# Designing a minibinder for a Pam3 gp18 domain protein

An aspartate at the head of three consecutive acidic residues is the most distinctive feature of this site, which also takes in hydrophobic strands and neighboring loops. The target is a cyanophage baseplate Pam3 plug gp18 domain-containing protein from Bacillota.

Target sequence: MIDYISIEKNLIPYQFDIQLGGITFTSEINYNGEYDYFTIDLYKGEEVVLLGEKIVYGKPLFTTFLHLPIPPVLIVPLDLADEETRVTYENLNVKVFLYIIGDEPDAIQ

Starting binder, with 86 residues and three helices: MARFRAEDFLNARRAFRYYARRDPERARYYFERNRDLVLDYLREQMRESVRYFLRRGDFRRAEESARYYERLMRYFEEFLEYLARL

The predicted pose of the binder on its target:
Amino acid sequence: MIDYISIEKNLIPYQFDIQLGGITFTSEINYNGEYDYFTIDLYKGEEVVLLGEKIVYGKPLFTTFLHLPIPPVLIVPLDLADEETRVTYENLNVKVFLYIIGDEPDAIQ
Amino acid sequence: MARFRAEDFLNARRAFRYYARRDPERARYYFERNRDLVLDYLREQMRESVRYFLRRGDFRRAEESARYYERLMRYFEEFLEYLARL
């Protein structure tokens, strides 16, 4: 069982809060209808972590080399059944998911 | 500077899927190709982040950055081992 970022495509563009590795970030997701791709912005509080990162099949997200407040988890867009070839409006949150890896539930705090 | 090679990643996934039931040695090759494409990308991000902080004399953040990317690479290898068992 692998967690993933849940996205409501009908609401795009929108912002949502998400906990990644116990840290709360604010994310905004956008969609480009001309070329059929998504971008994601990431904030920690008022601080910009990353703006306009294209969601690319197989590419780890939020791994910028210039900013310190990067999420402490691996996030990868994948179709585990290997049937899809790109992240598209039709397949996002249907077959292709933004899987969160290393975000273990913390039962003791 | 290595950049994430999305088409190479996709082609290696397709090849893995094609050979998985036909040629286990070639399937293993393309599985490892996918792994290496992601790990190489993460290593390049790590190198650039470490260089950024070293140039500014911030040795503590340079070390923190290296440990961060090493952790992500471990997560990815664990993820691939999980997928290989499916």

All the complexes described here are models, and the outcomes drawn from them are predictions rather than measurements. Every mutation is in the binder. Each design is built on and compared with the running best, initially the starting binder.

## 1. Arg13Leu

Arg13, in helix 1, forms a salt bridge with target Asp82. What does Arg13Leu do?

Computed binding goes down sharply, and no reliable complex emerges. Leucine cannot pair with a carboxylate, so the missing salt bridge is the likely cause.

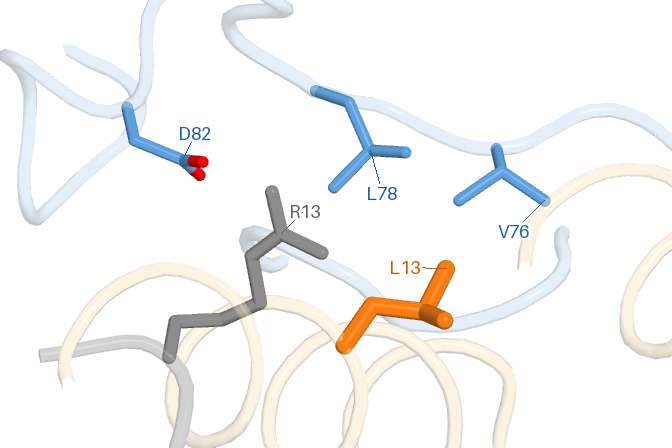
Arg13Leu, with the old side chain in gray, the new one in orange, and target Val76, Leu78 and Asp82 in blue. Each close-up shows one of several predicted models, with close polar atoms joined by dashes; the text goes by what most predictions agree on, which may be fewer bonds.

## 2. Arg17Met + Glu48Asp + Phe79Met

Arg17 hydrogen-bonds to the backbone of target Ala81 and Asp82, Glu48 rests on target Phe65, and Phe79 meets target Ile2, Leu78 and Ile101. How does Arg17Met + Glu48Asp + Phe79Met fare?

It is predicted to destabilize the complex greatly, leaving the binder's placement uncertain. Lost hydrogen bonds or poorer packing could be responsible, but the three effects cannot be separated.

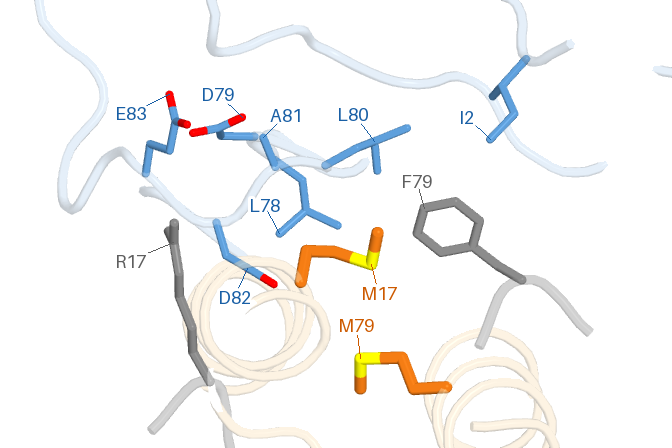
Phe79Met and Arg17Met near target Ile2, Leu78, Ala81 and Asp82.

## 3. Phe9Val + Leu42Trp + Leu72Val

Phe9 touches target Tyr57, Gly58 and Leu78; Leu42, target Pro60 and Thr63; and Leu72, target Val73 and Leu74. What follows from Phe9Val + Leu42Trp + Leu72Val, one mutation per helix?

Computed binding falls steeply, with no trustworthy model of the contacts. The valines may leave gaps while tryptophan crowds its neighbors.

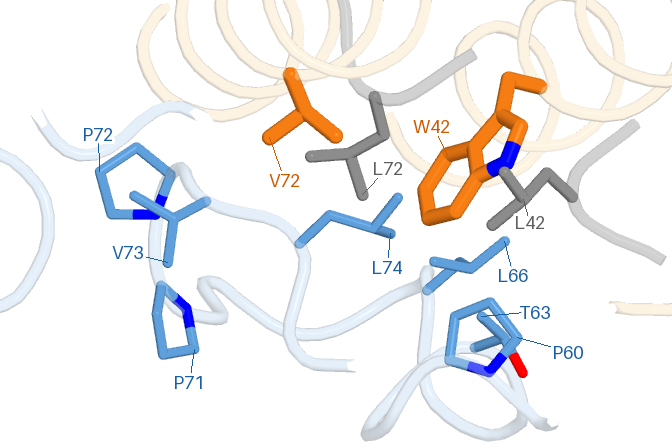
Leu42Trp and Leu72Val near target Pro60, Thr63, Val73 and Leu74.

## 4. Leu10Tyr + Ser49Met + Tyr68Trp

Leu10 lies against target Thr85 and Ser49 against target Phe65, while Tyr68 covers target Ile70 to Pro72 and hydrogen-bonds to the Pro71 backbone. What does Leu10Tyr + Ser49Met + Tyr68Trp bring?

The prediction is a much less stable complex of uncertain geometry. All three side chains grow, so crowding is plausible, though none can be singled out.

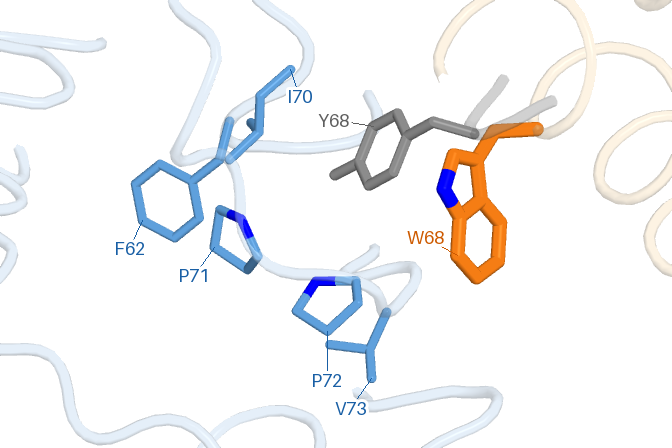
Tyr68Trp beside target Ile70, Pro71 and Pro72.

## 5. Phe79Lys

Phe79, in helix 3, sits among target Ile2, Leu78 and Ile101. What happens with Phe79Lys?

Computed binding goes far down, and the binder cannot be placed reliably. Burying a charge in this hydrophobic patch is probably costly.

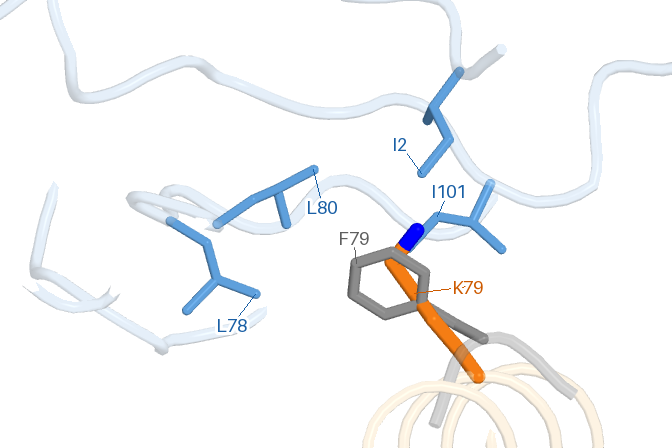
Phe79Lys among target Ile2, Leu78, Leu80 and Ile101.

## 6. Leu10His

Leu10, in helix 1, touches target Thr85. How does Leu10His affect the complex?

It is predicted to stabilize it, and this design becomes the running best. His10 makes no consistent target contact, but the binder shifts: its Tyr30 reaches target Asp82 and its Asn34 hydrogen-bonds to target Tyr57, while its Phe4 and Phe9 leave target Gly58. The benefit appears indirect.

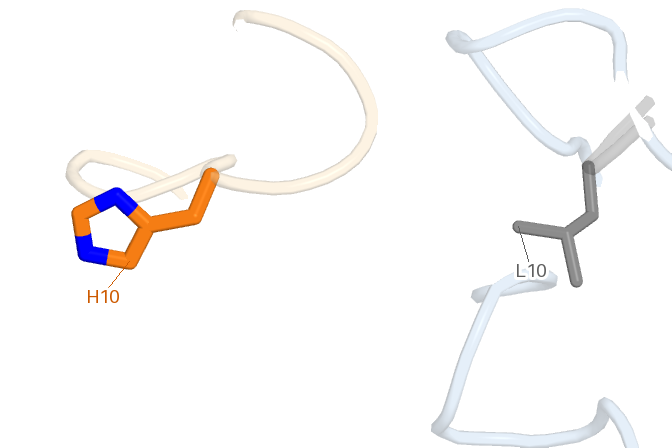
Leu10His, with no target residue near enough to show.

## 7. Phe79Ile

Phe79 now contacts target Ile2, Leu80 and Ile101. What is the effect of Phe79Ile?

Computed binding drops heavily, without a dependable model of the complex. Isoleucine is hydrophobic too, which suggests that this patch also needs the ring's reach or flat shape.

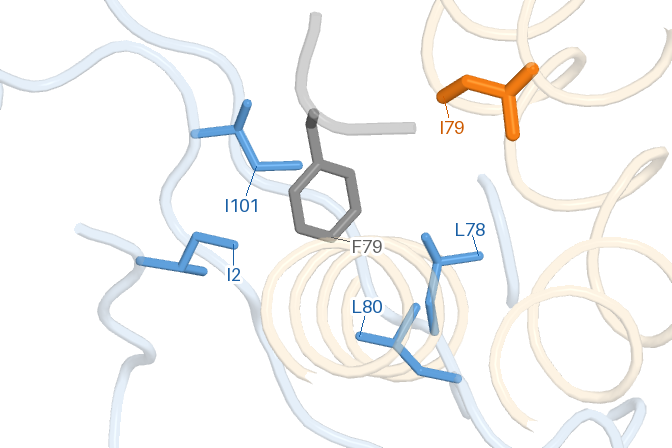
Phe79Ile among target Ile2, Leu78, Leu80 and Ile101.

## 8. Phe31Thr + Glu48Arg + Leu72Pro

Phe31 grazes target Asp82, Glu48 brushes target Phe65, and Leu72 presses against target Val73 and Leu74. Where does Phe31Thr + Glu48Arg + Leu72Pro lead?

Strong destabilization is predicted, and the new contacts are unclear. Proline inside helix 3 is a natural suspect because it breaks helical hydrogen bonding, but it is not tested alone.

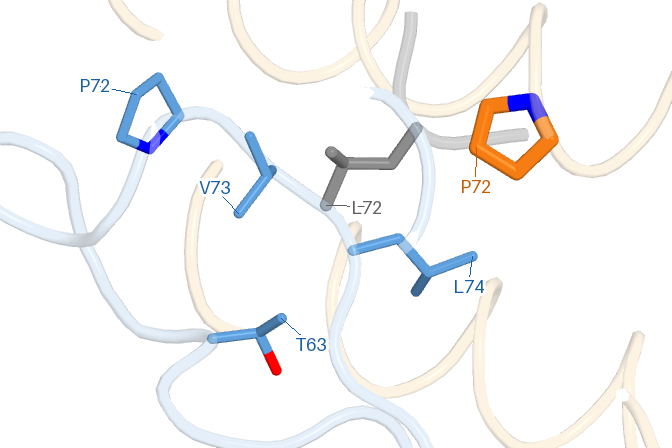
Leu72Pro near target Val73 and Leu74.

## 9. Leu37Arg + Glu48Met

In helix 2, Leu37 rests on target Tyr57 and Gly58, and Glu48 just reaches target Phe65. What comes of Leu37Arg + Glu48Met?

Computed binding goes down by a wide margin, and no convincing arrangement is found. A long, charged arginine may fit poorly where leucine sat, although methionine could contribute.

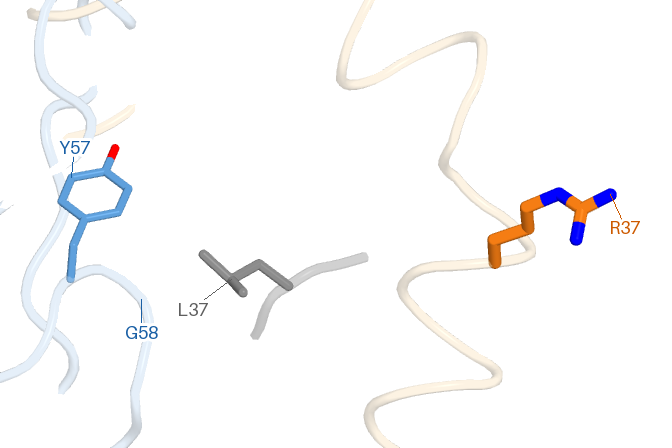
Leu37Arg beside target Tyr57 and Gly58.

## 10. Tyr41His + Arg61Ser

Tyr41 lies along target Gly58, Lys59 and Pro60, while Arg61 skims target Leu66 and His67. How does Tyr41His + Arg61Ser compare?

Computed binding is about the same, so neither mutation is kept. His41 still meets target Lys59 and Pro60, and Ser61 has no lasting contact. A smaller ring seems adequate at position 41.

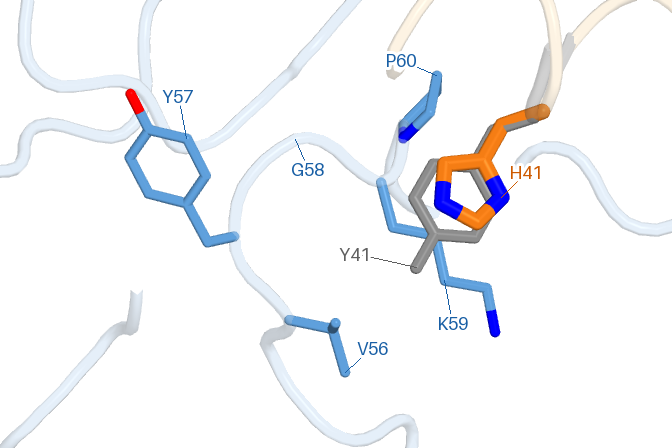
Tyr41His alongside target Gly58, Lys59 and Pro60.

## 11. Tyr52Phe + Leu72Met

Tyr52 contacts target Phe65 and His67, and Leu72 contacts target Val73 and Leu74. What does Tyr52Phe + Leu72Met do?

Predicted stability hardly moves, and the running best stays. Phe52 loses regular contact with the target, while Met72 keeps both of leucine's partners, probably because it is similarly hydrophobic and flexible enough to fit.

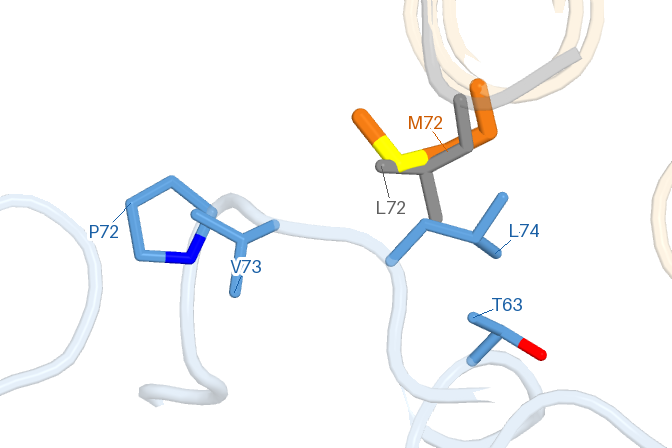
Leu72Met near target Val73 and Leu74.

## 12. Glu48Arg

Glu48 only brushes target Phe65. What happens when Glu48Arg reverses its charge?

Computed binding stays roughly level, and the mutation is not carried forward. Arg48 has no persistent target partner, consistent with a peripheral position. This points to the other mutations in design 8 as the likelier source of that loss.

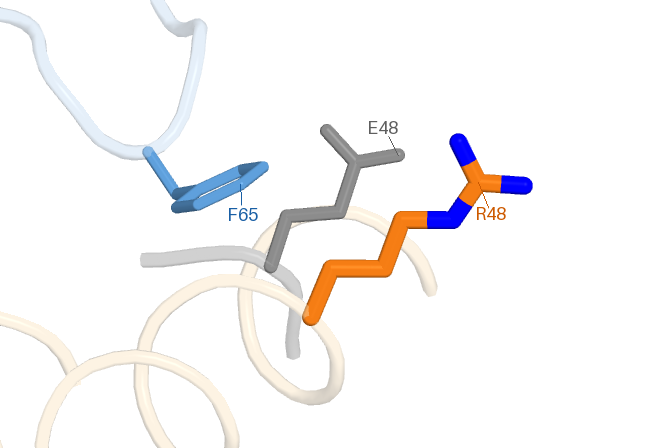
Glu48Arg near target Phe65.

## 13. Leu42Ser + Phe53Glu + Tyr69Ser

Leu42 touches target Pro60 and Leu74, and Phe53 touches target Phe65 and Leu66. Tyr69 leans on target Thr63 and hydrogen-bonds to the target's Thr64 backbone. How does Leu42Ser + Phe53Glu + Tyr69Ser fare?

It is predicted to destabilize the complex severely, with no well-defined binding position. Together, the smaller, polar side chains probably strip away too much hydrophobic packing.

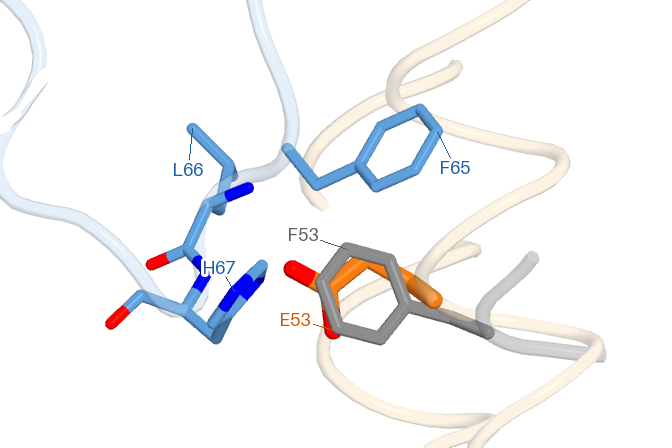
Phe53Glu beside target Phe65, Leu66 and His67.

## 14. Ala2Asn + Arg3Thr + Tyr30His

In the binder's opening loop, Ala2 contacts target Ser6 and Phe16, and Arg3 forms salt bridges with target Asp3 and Asp103. Tyr30, in helix 2, touches target Asp82. What results from Ala2Asn + Arg3Thr + Tyr30His?

Computed binding goes up, and all three join Leu10His in the running best. Asn2 grazes target Tyr14, Phe16 and Asp17, Thr3 has no regular partner, and His30 meets target Glu83, which gains a salt bridge with binder Arg26. A better fit at the acidic loop may outweigh the lost bridges, but no single mutation can be credited.

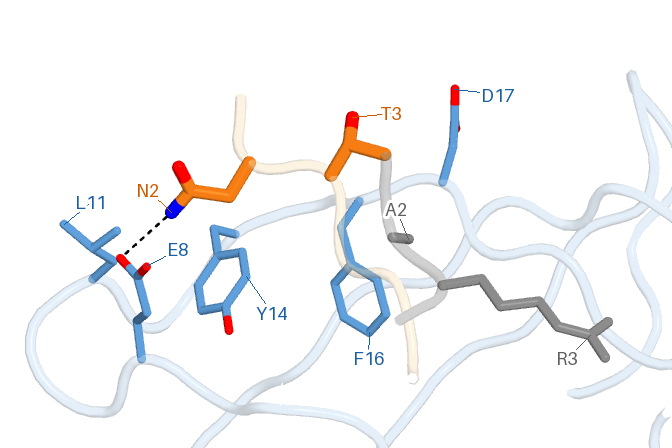
Ala2Asn and Arg3Thr near target Tyr14, Phe16 and Asp17.

## 15. Tyr41Phe + Gln45Glu + Phe53Tyr

Along helix 2, Tyr41 covers target Gly58 to Pro60, Gln45 hydrogen-bonds to target Thr63, and Phe53 touches target Phe65. What does Tyr41Phe + Gln45Glu + Phe53Tyr yield?

Computed binding is essentially unchanged, so the running best stands. Phe41 keeps the same partners, Glu45 adds a salt bridge to target Lys59, and Tyr53 hydrogen-bonds to the target's Leu66 backbone. Binder Tyr69 loses a hydrogen bond, which may offset these gains.

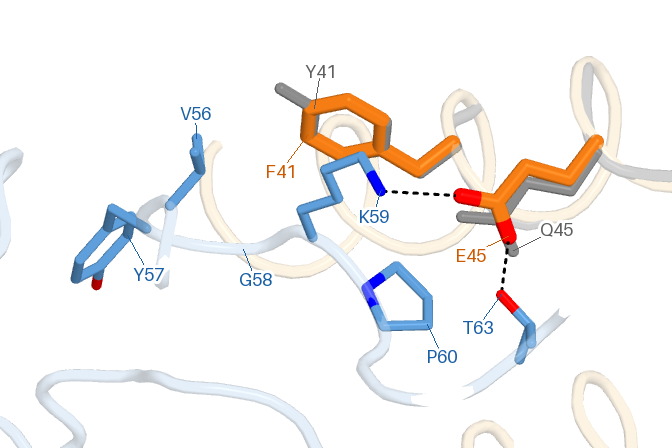
Tyr41Phe and Gln45Glu beside target Lys59, Pro60 and Thr63.

## 16. Arg33Glu

Arg33, in helix 2, rests against target Thr85. What is the effect of Arg33Glu?

Computed binding goes down sharply. Glu33 holds no steady contact, the binder shifts, and its Tyr19 and Asn34 lose contacts with target Asp82 and Asp79, respectively. Repulsion from this acidic loop is a likely reason.

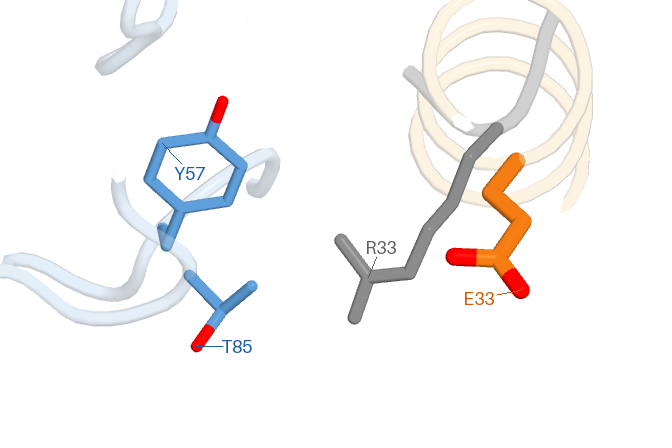
Arg33Glu near target Tyr57 and Thr85.

## 17. Ala6Ser + Phe76Trp

Ala6, in helix 1, touches target Asp3, and Phe76, in helix 3, meets target Leu74, Leu78 and Ile101. How does Ala6Ser + Phe76Trp compare?

The pair is predicted to stabilize the complex and enters the running best. Ser6 lies against target Tyr57 and hydrogen-bonds to its backbone, while Trp76 keeps only target Leu74. The binder shifts, bringing its Phe4 onto target Gly58 and Lys59 but taking its Arg26 and His30 off target Glu83. Closer engagement of the Tyr57 loop may explain the gain, though neither mutation is isolated.

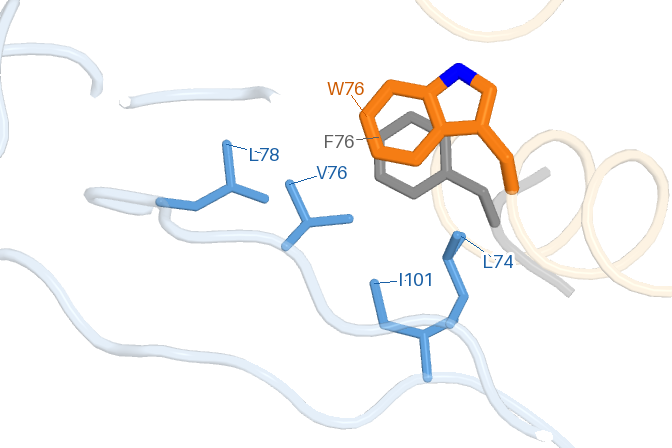
Phe76Trp near target Leu74, Val76, Leu78 and Ile101.

## 18. Glu48Trp + Tyr52Thr

Glu48 skims target Phe65, while Tyr52 rests on that ring and hydrogen-bonds to target His67. What happens with Glu48Trp + Tyr52Thr?

Computed binding falls a long way, leaving the contacts uncertain. Position 52 may need a ring, or tryptophan may be too bulky at 48.

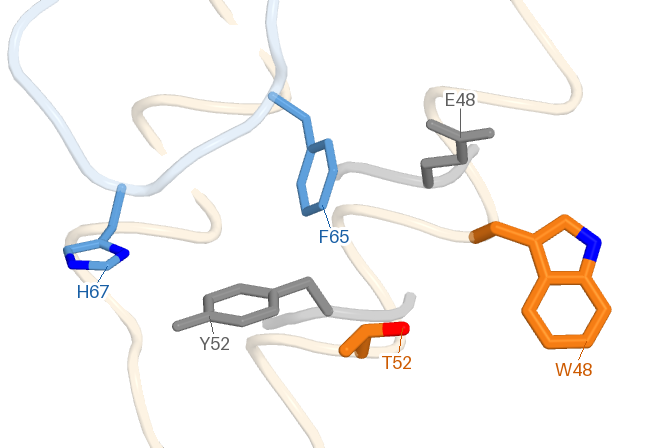
Tyr52Thr and Glu48Trp beside target Phe65 and His67.

## What this target wants from a binder

Design 17 is the overall best, with computed binding far above that of the start. It carries Ala2Asn + Arg3Thr + Ala6Ser + Leu10His + Tyr30His + Phe76Trp.

Its sequence: MNTFRSEDFHNARRAFRYYARRDPERARYHFERNRDLVLDYLREQMRESVRYFLRRGDFRRAEESARYYERLMRYWEEFLEYLARL

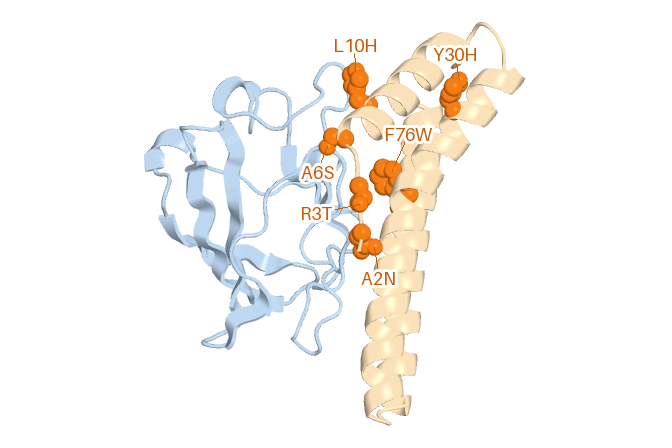
The whole final complex, with the target in pale blue, the binder in pale orange, and side chains that differ from the start as orange spheres.

The predictions favor positive charge facing the target's acidic loop. In the final model, binder Arg13 and Arg17 form salt bridges with target Asp82, and binder Arg14 and His10 hydrogen-bond to the loop's backbone.

Over the target's hydrophobic strands, they favor phenylalanine at binder position 79, a large aromatic residue at 76, and leucine or methionine at 72. Binder Ser6 and Phe9 meet target Tyr57, while a ring at 41, Leu42, Tyr52, Tyr68 and Tyr69 line the target's stretch from Lys59 to Pro71. Support for these choices, apart from Phe79, comes from combined mutations and modeled contacts.

The predictions argue most directly against leucine at 13, glutamate at 33, and lysine or isoleucine at 79. Less directly, they discourage proline in helix 3 and changing the size or polarity of several packed side chains at once.